# Minibinder design against a DUF3224 domain-containing protein

The target is a DUF3224 domain-containing protein: MASASRTTTAAFTGVSWDEKDVSGSAPGPRLARASVVNDYTGGIEAKGAACAYTLTYVTEVSGVFSGMERLDGSLDGRPGTFVVHQDGSFDEEGVIRCTFTVVPGSGTDGLAGLTGKGGYEVRPGEQRVEVTFTYELD

Starting binder: MKLIKEELVAKNGSIKEIVLAILKALRKYNKGKAEIRATFKDGSERSIIVELGEDRSHGFELRMFLAGNNVVEVRVFIFD

Co-folded model of the target and the binder:
Amino acid sequence: MASASRTTTAAFTGVSWDEKDVSGSAPGPRLARASVVNDYTGGIEAKGAACAYTLTYVTEVSGVFSGMERLDGSLDGRPGTFVVHQDGSFDEEGVIRCTFTVVPGSGTDGLAGLTGKGGYEVRPGEQRVEVTFTYELD
Amino acid sequence: MKLIKEELVAKNGSIKEIVLAILKALRKYNKGKAEIRATFKDGSERSIIVELGEDRSHGFELRMFLAGNNVVEVRVFIFD
Repeated sequence: MASASRTTTAAFTGVSWDEKDVSGSAPGPRLARASVVNDYTGGIEAKGAACAYTLTYVTEVSGVFSGMERLDGSLDGRPGTFVVHQDGSFDEEGVIRCTFTVVPGSGTDGLAGLTGKGGYEVRPGEQRVEVTFTYELD
Repeated sequence: MKLIKEELVAKNGSIKEIVLAILKALRKYNKGKAEIRATFKDGSERSIIVELGEDRSHGFELRMFLAGNNVVEVRVFIFD
């Protein structure tokens, strides 16, 4: 059952963050990993979403990251799970940018066949971070 | 946890300046924990706890912790 593309928004809040250097050390350029847990509300509802990042610090305050996050809950009221592949950056001006894509085949239950893309951008001084997600269900 | 140091590390400033100031304070310690407490322009206050160590960078965590807000003040509390 193909359906039209839909767009929703959500917000997330960090629950836990465990980050450790993998190669190299601060303050120099280095590779690190982080195990993160987030809660999502809004169009995406998911408690305890597990996220794993690999990141490179280019400076102490800037770099790039890539990761996977498994969301278990619902998407616009449809129950299920799915995984997103994230890519992003954090720069010296304080801007964080992230885009993500649903890992093909990762959707379960009401989210079987889910495809989609999304992202967020956070600038210094902004009070709110919204994730925008545009998706299709087959 | 036993508090061994409390330090005002930043008062206003760019995100870069604030994160660097926090990292400078944390870098003095190779074990234990720290609470990083931020006060924001809207009057709200949030904190996180981090593990201290030579293999701990914290930069991305701090950027996500401080994202989307104007930071007015940061205090660091070091625990044994």

All structures and binding effects described here are computed predictions, and none has been measured.

## Helix 2 and the loop before it

Design 1 makes the mutation M64I in the starting binder, which is the initial template (the best design so far). The binder's M64, in helix 2, rests against target F12, W17 and I96. Under M64I, predicted affinity moves sharply downward. Isoleucine reaches only W17, which suggests that a shorter, branched side chain cannot span this hydrophobic patch.

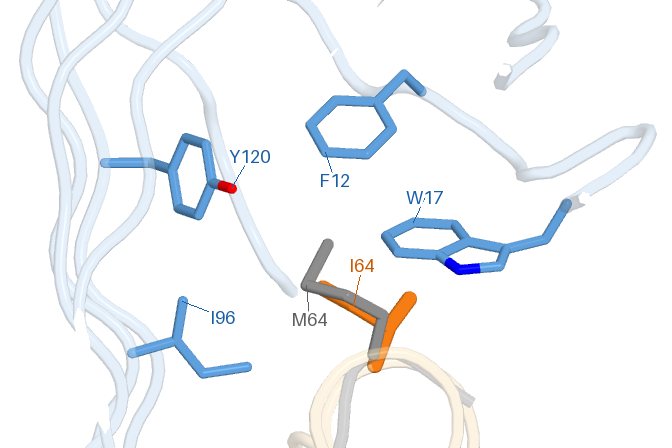
M64I beside target F12, W17, I96 and Y120, with the old side chain gray, the new one orange and target residues blue. The close-ups each come from a single predicted structure, whose polar contacts are dashed; the text follows the consensus of the predictions, so the two can differ.

Design 2 combines S57T and E61F. The binder's loop residue S57 hydrogen-bonds to target D21 and R30 and touches target Y57, while its E61 lies against target W17 and makes a backbone hydrogen bond to target E19. Predicted affinity for this variant goes far down. T57 keeps the bond to R30 but not to D21. F61 removes a like-charge pairing with E19 but also loses the backbone bond. The lost bonds may matter, though neither mutation is isolated.

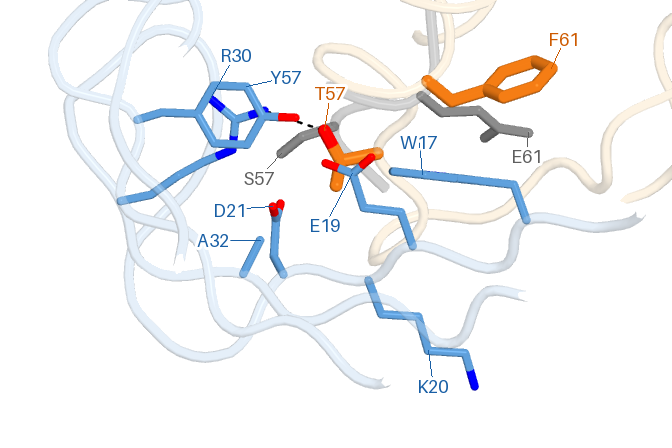
S57T and E61F with target W17, E19, K20, D21, R30 and Y57.

Design 3 pairs F60M with M64I. The binder's F60 sits in a largely aromatic pocket of target W17, Y53, L55, Y57, F65 and F90, a helical turn from M64. The modeled complex suggests that the pair greatly loosens binding versus the template. M60 picks up target I96 but no longer lies against Y53, Y57 or F65, and I64 again reaches only W17. Because M64I is costly alone, the share due to F60M is unclear.

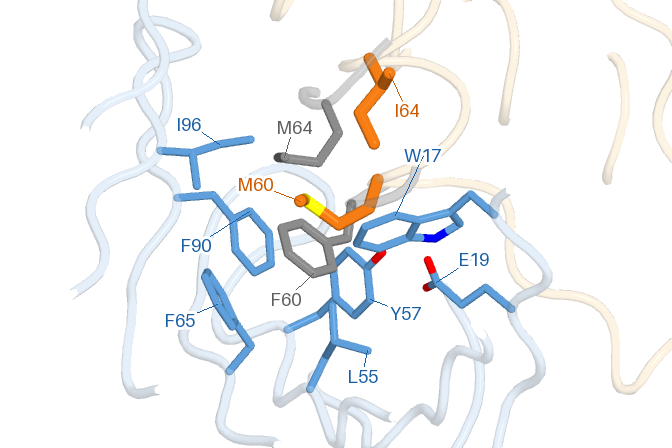
F60M and M64I among target W17, L55, Y57, F65, F90 and I96.

## Helix 1 and the loop after helix 2

Design 4 carries R27H and G68L. The binder's R27, in helix 1, forms a salt bridge with target E60, and its loop residue G68 shares a backbone hydrogen bond with target Q127. The pair is predicted to be detrimental to binding relative to the template. Both interactions disappear, and the new residues only graze the target. Either loss could account for the decline.

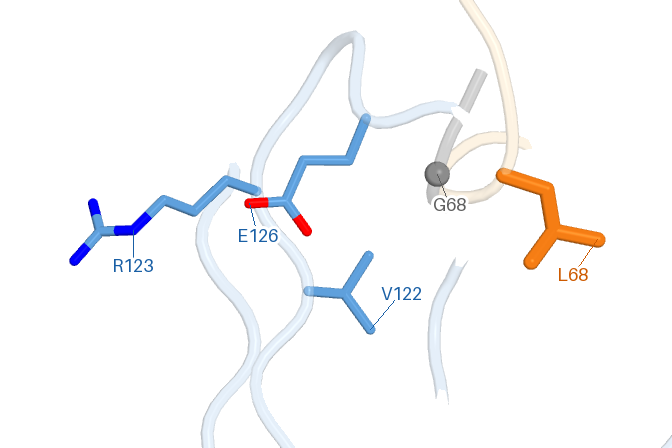
G68L near target V122, R123 and E126.

Design 5 changes only that glycine next to target Q127, with G68S. Our model suggests that this strongly hinders recognition of the target. Serine brushes target V122 and the stretch from G125 to V129 without keeping the backbone bond. Leucine loses it too, so the loop may need a conformation that glycine adopts most easily. The contacts do not explain why serine fares worse than the leucine double mutant.

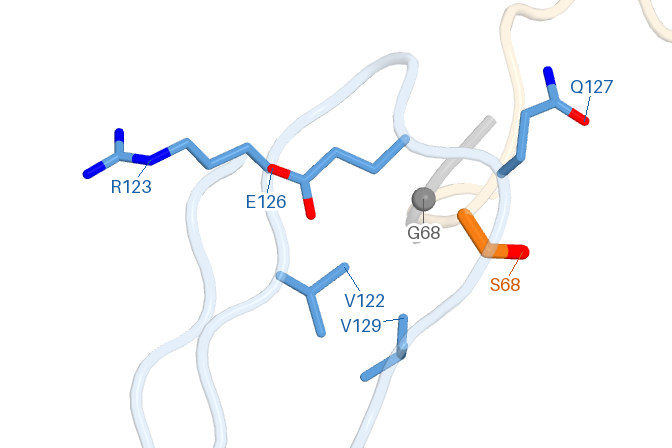
G68S near target V122, R123, E126, Q127 and V129.

Design 6 introduces L20F in helix 1, where the binder's leucine leans on target E60 and V61. Under L20F, computed affinity moves downward. Phenylalanine touches the same residues, while binder E61 loses its backbone bond to target E19. The larger ring may nudge the binder's seating, but the local contacts offer no clear cause.

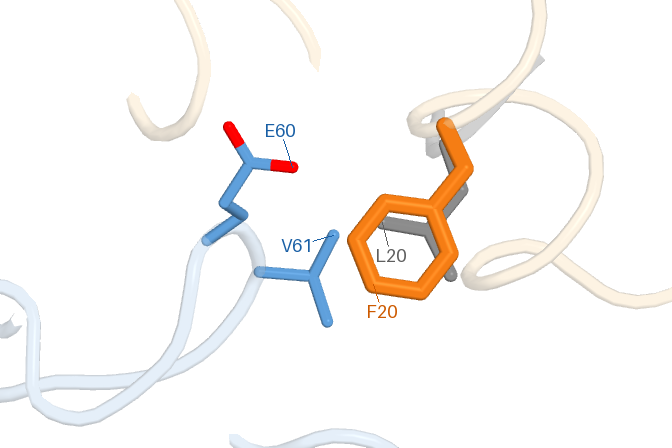
L20F against target E60 and V61.

## The hydrophobic face of helix 2

Design 7 makes F60W, at the binder residue enclosed by target W17, Y53, L55, Y57, F65 and F90. Predicted affinity for the F60W variant goes down steeply. The binder can no longer be placed reliably, so there are no new contacts to read. The double ring of tryptophan may be a poor match for a pocket that accommodates phenylalanine.

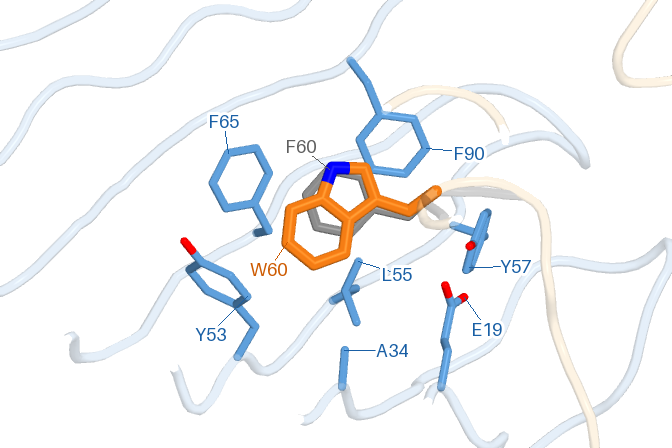
F60W with target Y53, L55, Y57, F65 and F90.

Design 8 replaces the same pocket-filling phenylalanine through F60R. The modeled complex suggests that this loosens binding considerably versus the template. Again, no dependable binding arrangement emerges. Burying a charge among nonpolar side chains is generally costly, and arginine probably also lacks the shape this pocket favors.

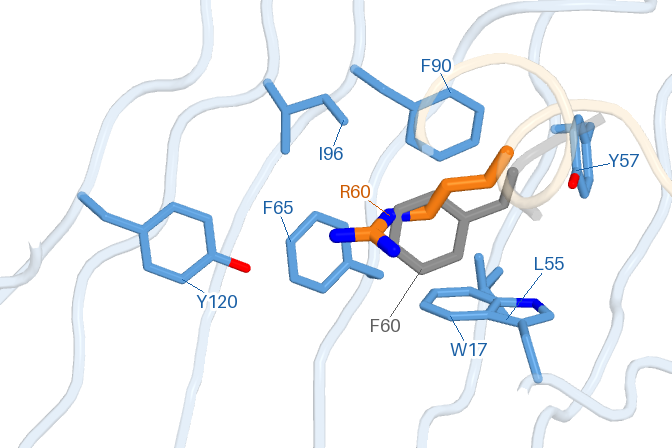
F60R with target W17, L55, Y57, F65, F90 and I96.

Design 9 applies M64T to the binder methionine that spans target F12, W17 and I96. The mutation is expected to be highly detrimental to binding relative to the template. Like isoleucine, threonine retains only W17. Both are short and branch near the backbone, so reach and shape seem a better explanation than polarity alone.

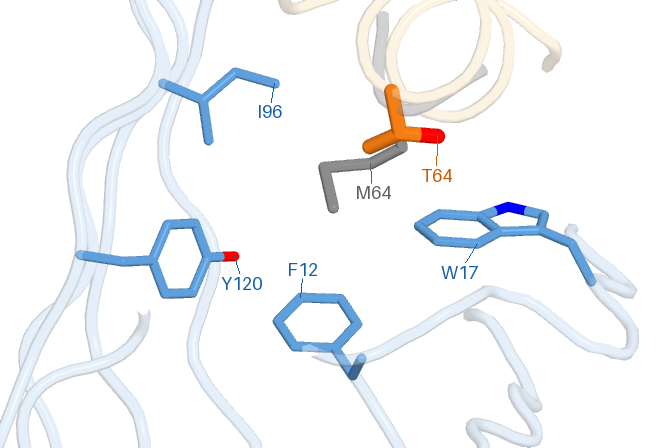
M64T beside target F12, W17, I96 and Y120.

## Contacts along both helices

Design 10 combines K16D and E61D. The binder's K16 touches target V61 and forms a salt bridge with target E92, while its E61 sits by target W17 and E19. Our model suggests that the pair severely hinders recognition. D61 preserves the glutamate's contacts, but D16 loses V61 and the salt bridge and lies against target E92 and E93. Placing an acid beside acids is the likelier cause, although it is not tested alone.

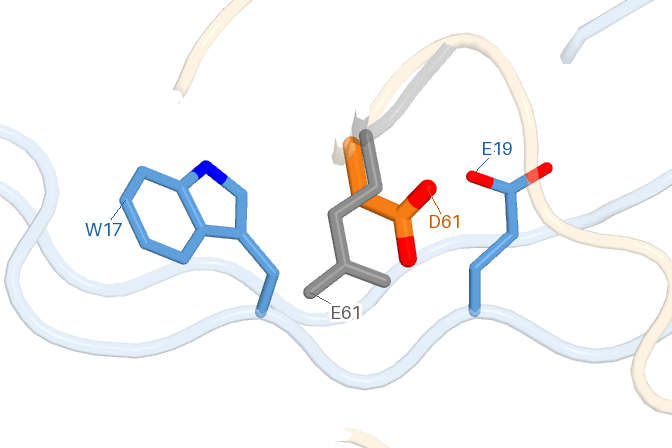
E61D next to target W17 and E19.

Design 11 joins L20A to M64T, changing the binder leucine that meets target E60 and V61 and the methionine that meets target F12, W17 and I96. Under these mutations, predicted affinity moves far downward. The complex is too uncertain for contacts to be assigned. M64T alone still gives an interpretable complex, so trimming L20 may remove further support.

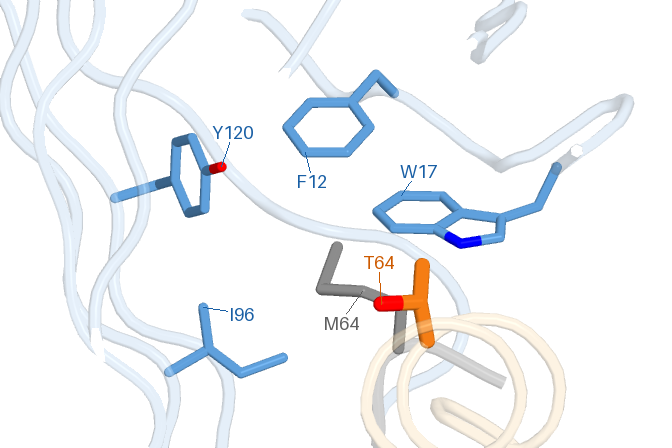
M64T, from the L20A and M64T pair, with target F12, W17, I96 and Y120.

Design 12 makes I15Y in helix 1, where the binder's isoleucine nestles against target G94 and P124. Predicted affinity for this variant goes down by a wide margin. Tyrosine keeps G94 but trades P124 for target E93, and contacts also change around binder R56, S57 and F60. The longer ring may fit poorly here and disturb the wider interface.

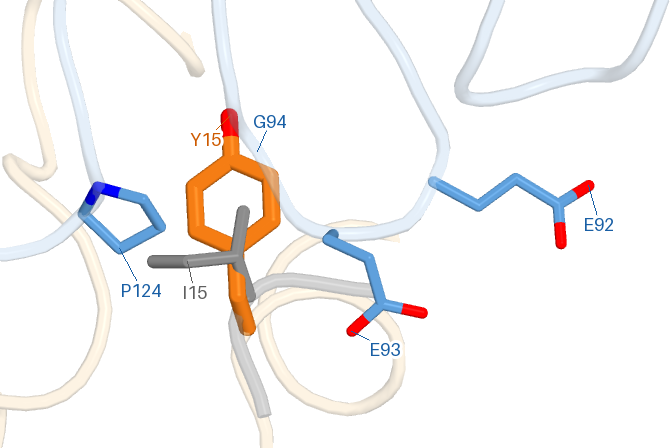
I15Y near target E92, E93, G94 and P124.

Design 13 carries R27Q and F60V, altering the binder's salt-bridge partner for target E60 and its ring in the aromatic pocket. Modeling suggests that the pair leaves binding much looser than in the template. No trustworthy placement is found. Glutamine cannot form a salt bridge and valine probably underfills the pocket, but their effects cannot be separated.

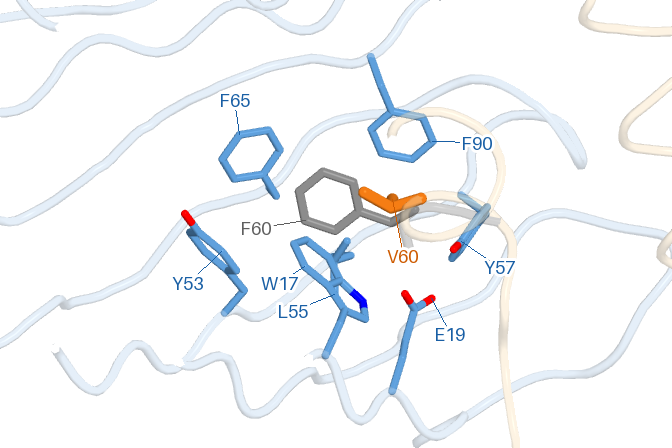
F60V with target W17, Y53, L55, Y57, F65 and F90.

Design 14 pairs K16F with F60N, replacing the binder lysine by target V61 and E92 along with the pocket phenylalanine. The combination is predicted to be detrimental to binding relative to the template. F16 touches the same residues without the salt bridge. The binder shifts, and N60 gives up most of the pocket, touching target W17 and hydrogen-bonding to target E19 and Y57. These bonds might explain why the drop is smaller than in other F60 variants, though K16F could also contribute.

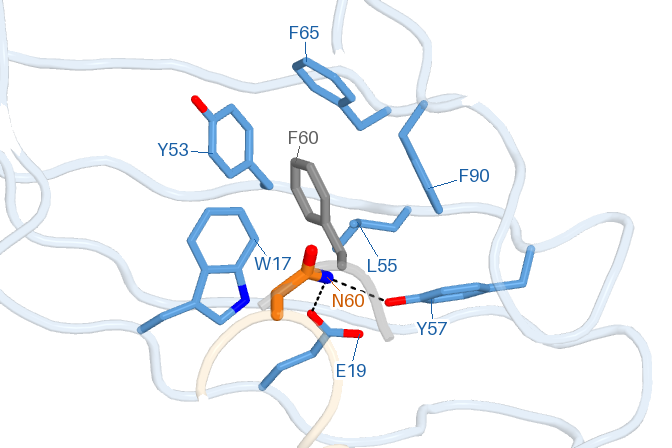
F60N with target W17, E19, Y53, L55, Y57, F65 and F90.

## The loop before helix 2

Design 15 makes E54T and H58Q. The binder's E54 only skims target D21, and its H58 has glancing contact with target E19 and Y57. Our model suggests that the pair hinders recognition. The new residues remain just as peripheral, while binder E61 loses its bond to target E19 and binder R63 loses contact with target F90. An indirect effect on loop shape is possible, but the local contacts do not explain the result.

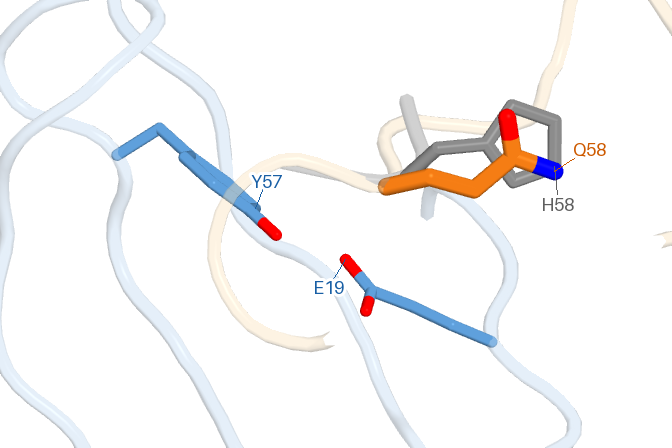
H58Q near target E19 and Y57.

## Helix 2 beside target F90 and D91

Design 16 introduces R63H. The binder's R63 hydrogen-bonds to the backbone of target V61, D91 and G94 and lies against target F90 and G94. Under R63H, predicted affinity moves upward, and this design becomes the template. Histidine keeps the bonds to V61 and D91, stays against F90 and G94, and adds close contact with V61. The bond to G94 goes, as do the backbone bonds from binder G68 and N69 to target Q127 and E126. A compact ring may fit this site more snugly and give up less flexibility on binding.

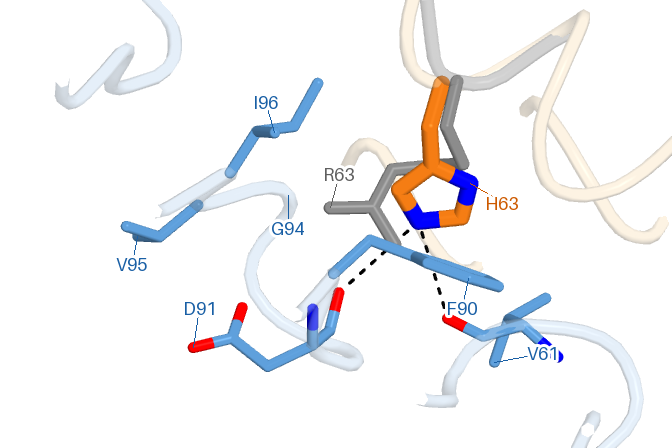
R63H among target V61, F90, D91 and G94.

## The target loop from P124 to Q127

Design 17 adds D42N and N70L to the R63H template. The binder's loop residue D42 has no persistent target contact, and its N70, in strand 4, only brushes target G125. Predicted affinity for this variant goes up, and both mutations are carried forward. N42 now meets target Q127, and L70 lies against target P124 and G125. Binder K16 and G68 gain backbone bonds to target E92 and G125 respectively, while binder A67 leaves target V122. Leucine's nonpolar contact with proline may help, as may removing the aspartate's charge, but neither can be credited alone.

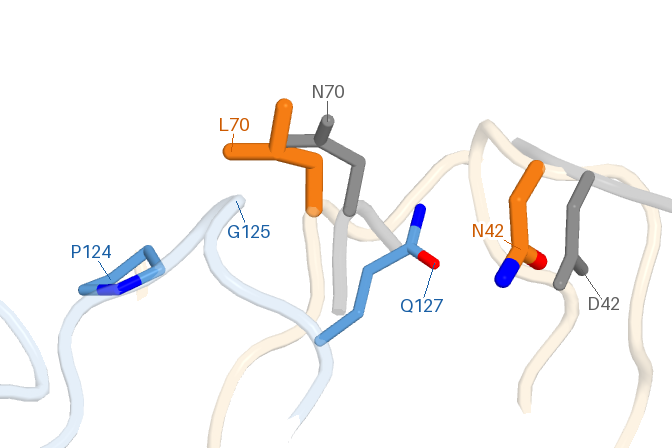
N70L and D42N with target P124, G125 and Q127.

## The whole interface

Design 17 is the best overall. It carries D42N, R63H and N70L and is predicted to bind far better than the starting binder.

Final sequence: MKLIKEELVAKNGSIKEIVLAILKALRKYNKGKAEIRATFKNGSERSIIVELGEDRSHGFELHMFLAGNLVVEVRVFIFD

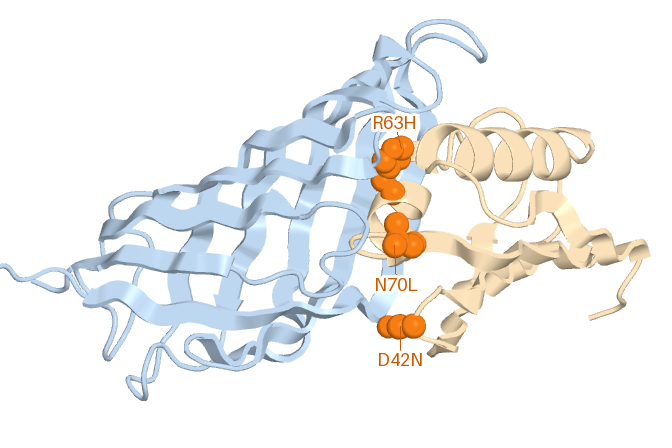
The whole final complex, with the target pale blue, the binder pale orange and side chains that differ from the start as orange spheres.

The predictions favor a hydrophobic anchor on binder helix 2: phenylalanine at 60 for the target's aromatic pocket, and a long, unbranched methionine at 64 to reach target F12, W17 and I96. At binder position 63, they prefer histidine to arginine, apparently because it combines a close fit with hydrogen bonds to the target backbone.

Around this anchor, the favored binder keeps aliphatic I15 and L20, with positive K16 and R27 facing target E92 and E60. It also keeps S57 for hydrogen bonds to target D21 and R30, and G68 for backbone bonds to target G125, E126 and Q127. Binder N42 and L70, as a pair, extend contact along that same target loop. The evidence for K16, R27 and S57 comes only from double mutants and is less certain.

The predictions argue against replacing the binder's F60 with larger, smaller or charged residues, putting short branched residues at 64, giving position 68 a side chain, or placing aromatic rings at 15 or 20. An acid at 16, facing target E92 and E93, is probably also best avoided.